The target is an archaeal PIN domain-containing protein. Its binding site spans two helices and the neighboring strands and loops.

Target sequence: MKYSLDTNVIISHLKADKFSDDTDRFFAWVRGFGYEMYIADVVYAELYTGVYLSQNPALEEERIEKFLFVNNIGVRYSSPGIARRAGELYAEHLLKNRKRVFKRILPDFIIGAYAEHYGHIFVTWNPSDYNINIPVRTPAEVMG

Starting binder, an 80-residue, three-helix miniprotein: GEKERIELFSRLAEMLYQGKVDLEPFSTEELKLIAENAEINLKNTEEERGYVDPRWAEKMYKYMSKLLRDARAILARRGA

Predicted complex (target, then binder):
Amino acid sequence: MKYSLDTNVIISHLKADKFSDDTDRFFAWVRGFGYEMYIADVVYAELYTGVYLSQNPALEEERIEKFLFVNNIGVRYSSPGIARRAGELYAEHLLKNRKRVFKRILPDFIIGAYAEHYGHIFVTWNPSDYNINIPVRTPAEVMG
Amino acid sequence: GEKERIELFSRLAEMLYQGKVDLEPFSTEELKLIAENAEINLKNTEEERGYVDPRWAEKMYKYMSKLLRDARAILARRGA
């Protein structure tokens, strides 16, 4: 099994939010069965945004890199196919939501396009936010 | 079963967080599972080369190779 992670799954662990117990069980479950976890380079960029906004960037970088390593989370590269698909998904969102004041932004559609392109199960705490041609699950739903 | 497997790999992850992995405390059966998991992760890492950050792939390869080698050495010493 191969999983692609939304930023909010990693943030759930890092900030110990209300979902963190289920999030941490998901990471333990993946480790226990040798399943694979990946993040898009844009998710990696979002994590590093948090690093550079923190009070101690060196310490926060160490914390994030150790978390990625201990949990076997690999960073995947973009490709032209991912970029074109992300643009399609984003345009669909903008057209459906042109009346809304607050719209989602392009990085979310890049993350979804990554998971779809590689045929991963996409793991997020906001599954209704994604309209892609692969399974989209919460950490709890993946475990059953 | 599943619970025991999750607990085993959570113990291993905690050792890695602490900066040192010592395989001697693990039972023979646990070491067989650790070796099996390391083999799977090595195969997965090699299949993903060219698609992932090469720094991550090299760190994972080095770690899992050592884990597999150390687990096998202890198993051999125990006659397993």
């Amino acid at each position: 099994m191969k999983y692609s992670l939304d930023t909010n799954v990693i943030i759930s662990h890092l900030k110990a939010d209300k979902f963190s117990d289920d999030t941490d069980r998901f990471f333990a479950w993946v480790r226990g069965f040798g399943y694979e976890m990946y993040i898009a380079d844009v998710v990696y960029a979002e994590l590093y945004t948090g690093v550079y906004l923190s009070q101690n960037p060196a310490l926060e970088e160490e914390r994030i890199e150790k978390f990625l390593f201990v949990n076997n989370i690999g960073v995947r590269y973009s490709s032209p196919g991912i970029a074109r698909r992300a643009g399609e998904l984003y345009a669909e969102h903008l057209l459906k939501n042109r009346k809304r004041v607050f719209k989602r932004i392009l990085p979310d559609f890049i993350i979804g396009a990554y998971a779809e392109h590689y045929g991963h199960i996409f793991v997020t705490w906001n599954p209704s936010d994604y309209n892609i041609n692969i399974p989209v699950r919460t950490p709890a739903e993946v475990m059953g | 079963g599943e619970k025991e497997r999750i607990e085993l790999f959570s113990r291993l992850a905690e050792m890695l967080y602490q900066g040192k992995v010592d395989l001697e405390p693990f039972s023979t059966e646990e070491l067989k599972l650790i070796a099996e998991n390391a083999e799977i992760n090595l195969k997965n890492t090699e299949e993903e080369r060219g698609y992932v950050d090469p720094r991550w792939a090299e760190k994972m390869y080095k770690y899992m190779s050592k884990l597999l080698r150390d687990a096998r050495a202890i198993l051999a010493r125990r006659g397993a």

All structures and mutation effects here come from computational prediction, not measurement. Each design mutates the binder and is compared with the parent sequence, the best one so far.

## Design 1

Q: What does W56L do in helix 3?

A: W56L is expected to enhance affinity and is kept. Tryptophan rests against target N72, I73 and G74 and hydrogen-bonds to the I73 backbone, whereas leucine only grazes the area. The contacts do not explain the gain.

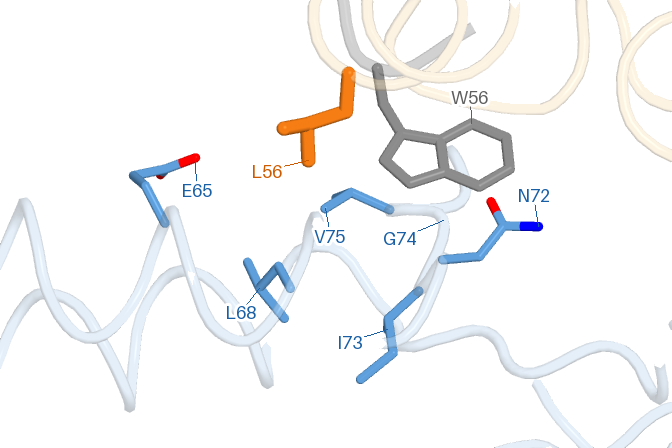
W56L beside target N72, I73 and G74, with the old side chain gray, the new one orange and target residues blue. Throughout, dashed lines are the polar contacts of just the one model drawn; the text goes by what most predictions agree on, which may be fewer bonds.

## Design 2

Q: How does R5Y fare in helix 1?

A: The calculation strongly disfavors R5Y. Arginine lies against target G32 and F33 and hydrogen-bonds to the G32 backbone. The tyrosine variant cannot be placed reliably, suggesting that arginine helps anchor the binder at this helix end.

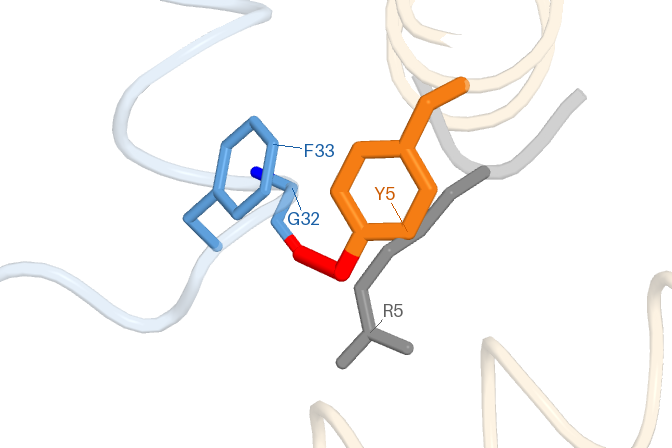
R5Y with target G32 and F33.

## Design 3

Q: What follows from F9E in helix 1?

A: F9E is expected to reduce affinity greatly. Both side chains touch target R31 and G32, but binder A13 loses contact with R31. Despite new contacts elsewhere, a broad ring probably covers this patch better than a carboxylate.

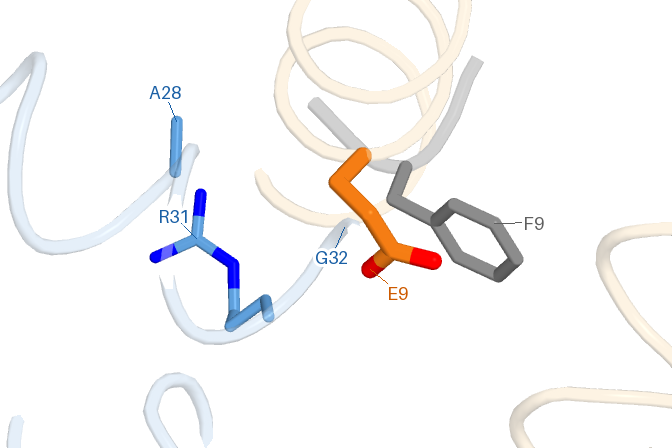
F9E near target A28, R31 and G32.

## Design 4

Q: What does L16R/Y51K do in helix 1 and the loop before helix 3?

A: L16R/Y51K is favored and joins the parent sequence. Arginine retains leucine's packing against target F69 and V70, adding hydrogen bonds to their backbones and to N72. Binder position 51 loses its backbone bond to target Y77. Arginine plausibly drives the gain, but neither mutation is tested alone.

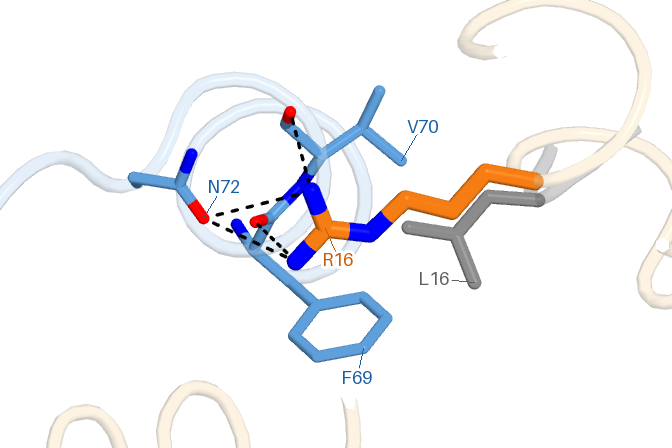
L16R with target F69, V70 and N72.

## Design 5

Q: How does the charge reversal R55E affect helix 3?

A: R55E is strongly disfavored. Arginine forms a salt bridge with target E65 and a hydrogen bond with target Y44. Glutamate holds no lasting contact, probably because E65 repels it, and binder L56 loses contact with target L68.

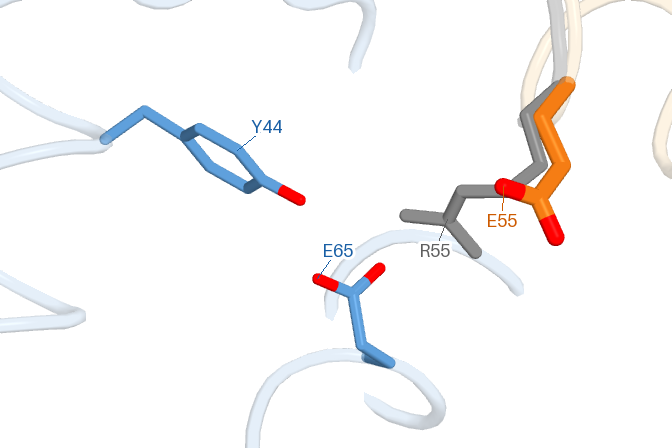
R55E with target Y44 and E65.

## Design 6

Q: What happens with Y17W/N44F/K59D/M64N, spread across all three helices?

A: A large drop in affinity is expected from Y17W/N44F/K59D/M64N. In the parent sequence, Y17 meets target K66 and V70, N44 meets target E36, K59 meets target F69, and M64 grazes target N72. The variant has no dependable binding arrangement, so no single mutation can be blamed.

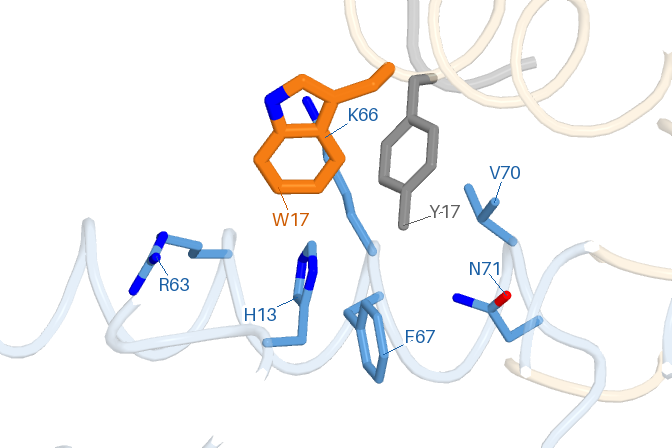
Y17W near target K66, F67, V70 and N71.

## Design 7

Q: What is the effect of N37E in helix 2?

A: N37E is expected to reduce affinity. Asparagine hydrogen-bonds to the backbone of target R31, while glutamate bonds to that of G34. A short amide that can donate a hydrogen bond may suit this helix end better.

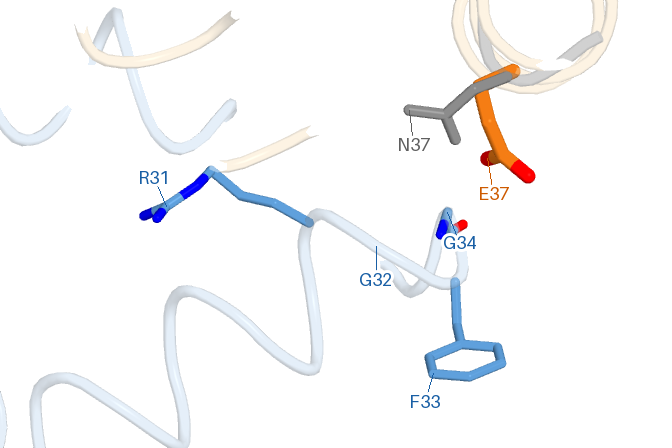
N37E beside target R31 through G34.

## Design 8

Q: How does Y17F, which removes a hydroxyl in helix 1, compare?

A: Y17F is disfavored by the calculation. Both rings lie against target K66 and V70, and the binder backbone still bonds to K66. The hydroxyl seems useful, although these unchanged contacts do not show why.

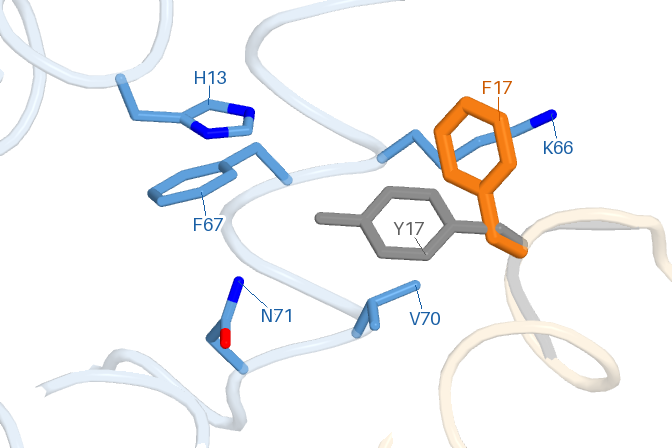
Y17F among target K66, F67, V70 and N71.

## Design 9

Q: What does N41F/E48R do in helix 2?

A: N41F/E48R is expected to reduce affinity sharply. Phenylalanine packs against target N72, which asparagine only brushes. However, binder E48 forms salt bridges with target K2 and R76 and touches Y38, whereas arginine finds no stable partner. Charge repulsion is a likely, though unisolated, cause.

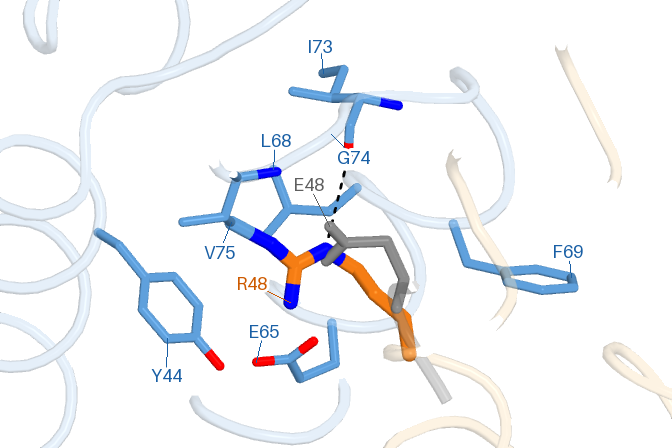
E48R, with the old binder laid onto the new pose and target residues including Y44, E65, F69 and V75.

## Design 10

Q: How does L56E fare in helix 3?

A: The calculation heavily disfavors L56E. Leucine's packing against target L68 gives way to a hydrogen bond with the V75 backbone, and binder M60 loses contact with target F69 and I73. Burying a charge in this largely nonpolar patch probably costs more than the bond repays.

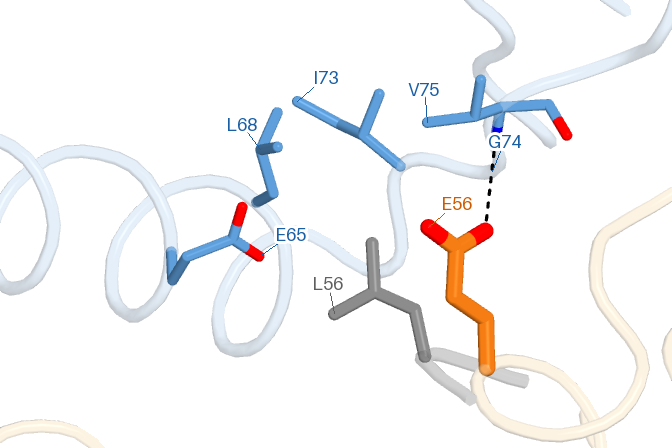
L56E near target L68, I73 and V75.

## Design 11

Q: What comes of S10D/M60Q in helices 1 and 3?

A: S10D/M60Q is expected to enhance affinity and is carried forward. Aspartate turns serine's faint contact with target R31 into a salt bridge. Glutamine preserves methionine's packing against target F69 and N72 and adds hydrogen bonds to the L68 and I73 backbones. Either or both could account for the gain.

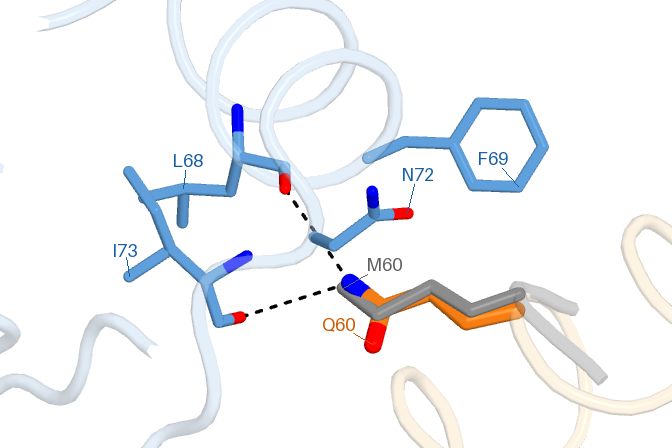
M60Q with target L68, F69, N72 and I73.

## Design 12

Q: What does R16Y/E48A do in helices 1 and 2?

A: R16Y/E48A is disfavored. Tyrosine rests on target K66, F69 and V70 without arginine's hydrogen bonds, and alanine gives up the salt bridges to target K2 and R76. New bonds from the binder loop to target Y77 apparently do not compensate.

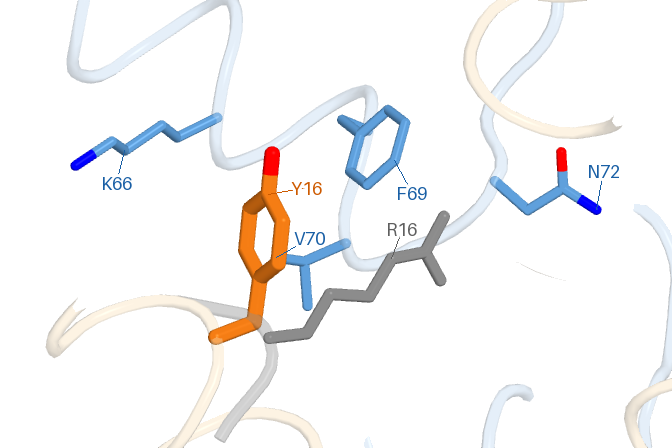
R16Y with target K66, F69, V70 and N72.

## Design 13

Q: How does R16W/Y17H/D53E/Y63E compare?

A: R16W/Y17H/D53E/Y63E is expected to reduce affinity greatly. In helix 1, tryptophan loses arginine's hydrogen bonds and merely skims target F69 and V70, while histidine retains only tyrosine's packing against target K66. Loop position 53 keeps its backbone bond to target V75, and position 63 in helix 3 still touches target F69. The helix 1 mutations therefore seem the likelier cause.

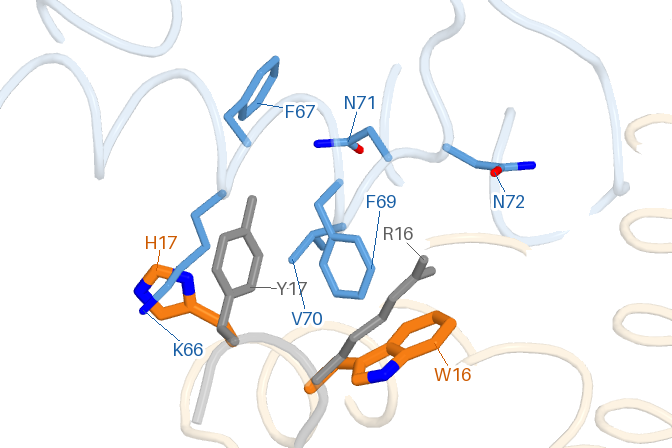
Y17H and R16W near target K66, F69, V70 and N72.

## Design 14

Q: What does N44F do by itself in helix 2?

A: The calculation disfavors N44F. Either side chain contacts target E36, but a polar amide is presumably a better neighbor for that carboxylate than a nonpolar ring.

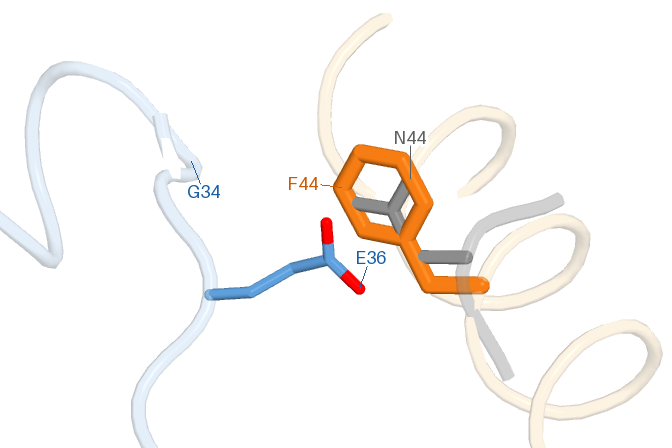
N44F with target G34 and E36.

## Design 15

Q: What happens with Y17E/I40K/N41H/M64N, involving all three helices?

A: Y17E/I40K/N41H/M64N is favored and becomes the parent sequence. Marginal contacts turn into hydrogen bonds: binder K40 reaches the target F33 backbone, H41 reaches target E36 and N72, and N64 reaches target N72. Glutamate still touches target K66 but sheds tyrosine's other contacts. The polar network may outweigh that loss, though individual contributions are unresolved.

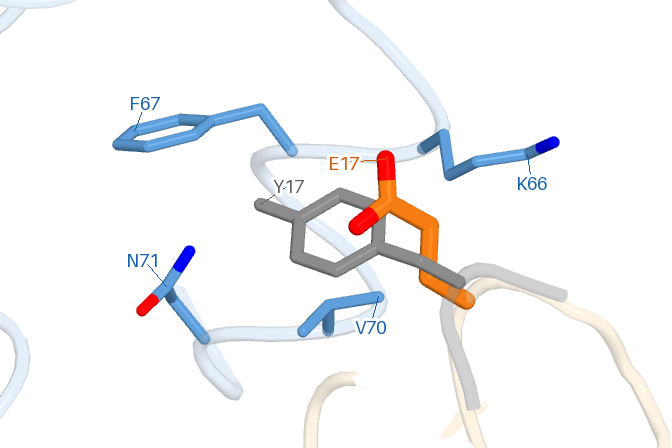
Y17E with target K66, F67, V70 and N71.

## Design 16

Q: What is the effect of F9Y/D10K in helix 1?

A: F9Y/D10K is strongly disfavored. Tyrosine covers target R31 and G32 as phenylalanine does, but lysine replaces the salt bridge to R31 with a like charge. That reversal is the more obvious suspect, although the added hydroxyl could contribute.

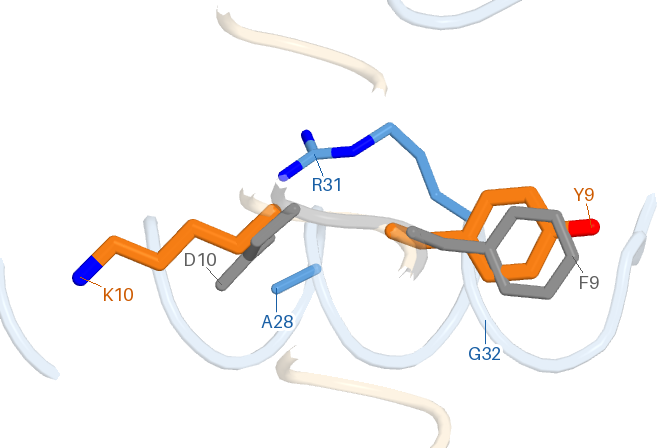
F9Y and D10K beside target A28, R31 and G32.

## Design 17

Q: How does K51W/P54G fare where the loop enters helix 3?

A: K51W/P54G is expected to reduce affinity sharply. Position 51 keeps its backbone bond to target Y77, and position 54 still grazes that residue, so local contacts offer no explanation. Replacing rigid proline with glycine may loosen the binder, whose N37 and H41 lose some contacts farther away.

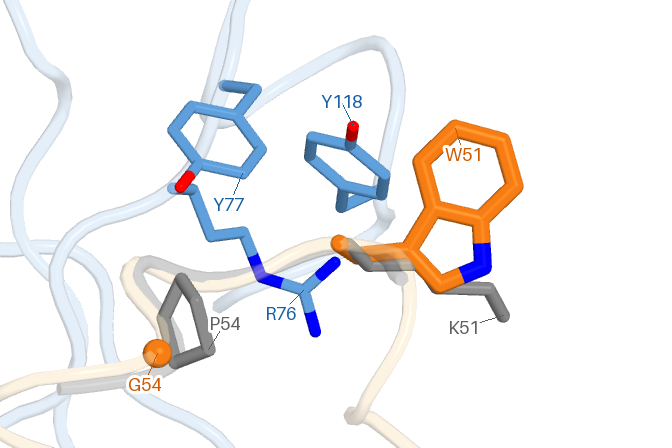
K51W and P54G near target R76, Y77 and Y118.

## The resulting binder

Design 15 is the overall best, with predicted affinity far above the start. It carries S10D/L16R/Y17E/I40K/N41H/Y51K/W56L/M60Q/M64N.

Final sequence: GEKERIELFDRLAEMREQGKVDLEPFSTEELKLIAENAEKHLKNTEEERGKVDPRLAEKQYKYNSKLLRDARAILARRGA

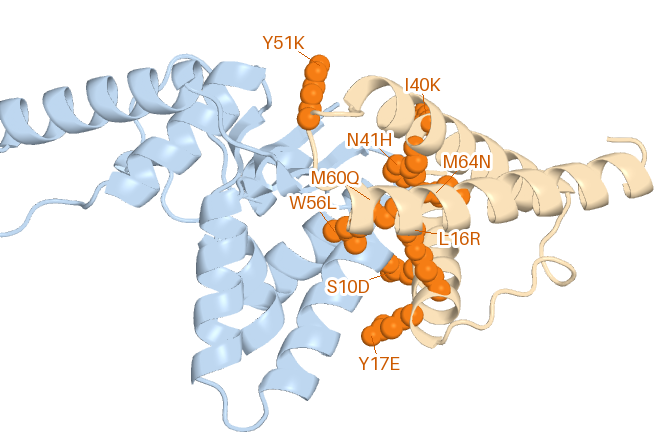
The final complex, with the target pale blue, the binder pale orange and side chains that differ from the start as orange spheres.

## What this target wants

The predictions favor complementary charges: acidic binder residues at 10, facing target R31, and at 48, facing target K2 and R76, with arginine retained at 55. They also favor hydrogen-bond donors to the target backbone, supplied by binder R5, R16, N37, K40 and Q60, and polar side chains at binder 41, 44 and 64 around target E36 and N72. Several of these preferences rest on combined mutations.

For packing, the calculation prefers phenylalanine at binder 9 against target R31 and G32, and leucine at 56 against target L68 and F69. Binder positions 51 and 53 pair through their backbones with target Y77 and V75.

The predictions argue against reversing the matched charges, placing glutamate at binder 9, 37 or 56, or substituting aromatic rings for the polar side chains at 5, 16 and 44.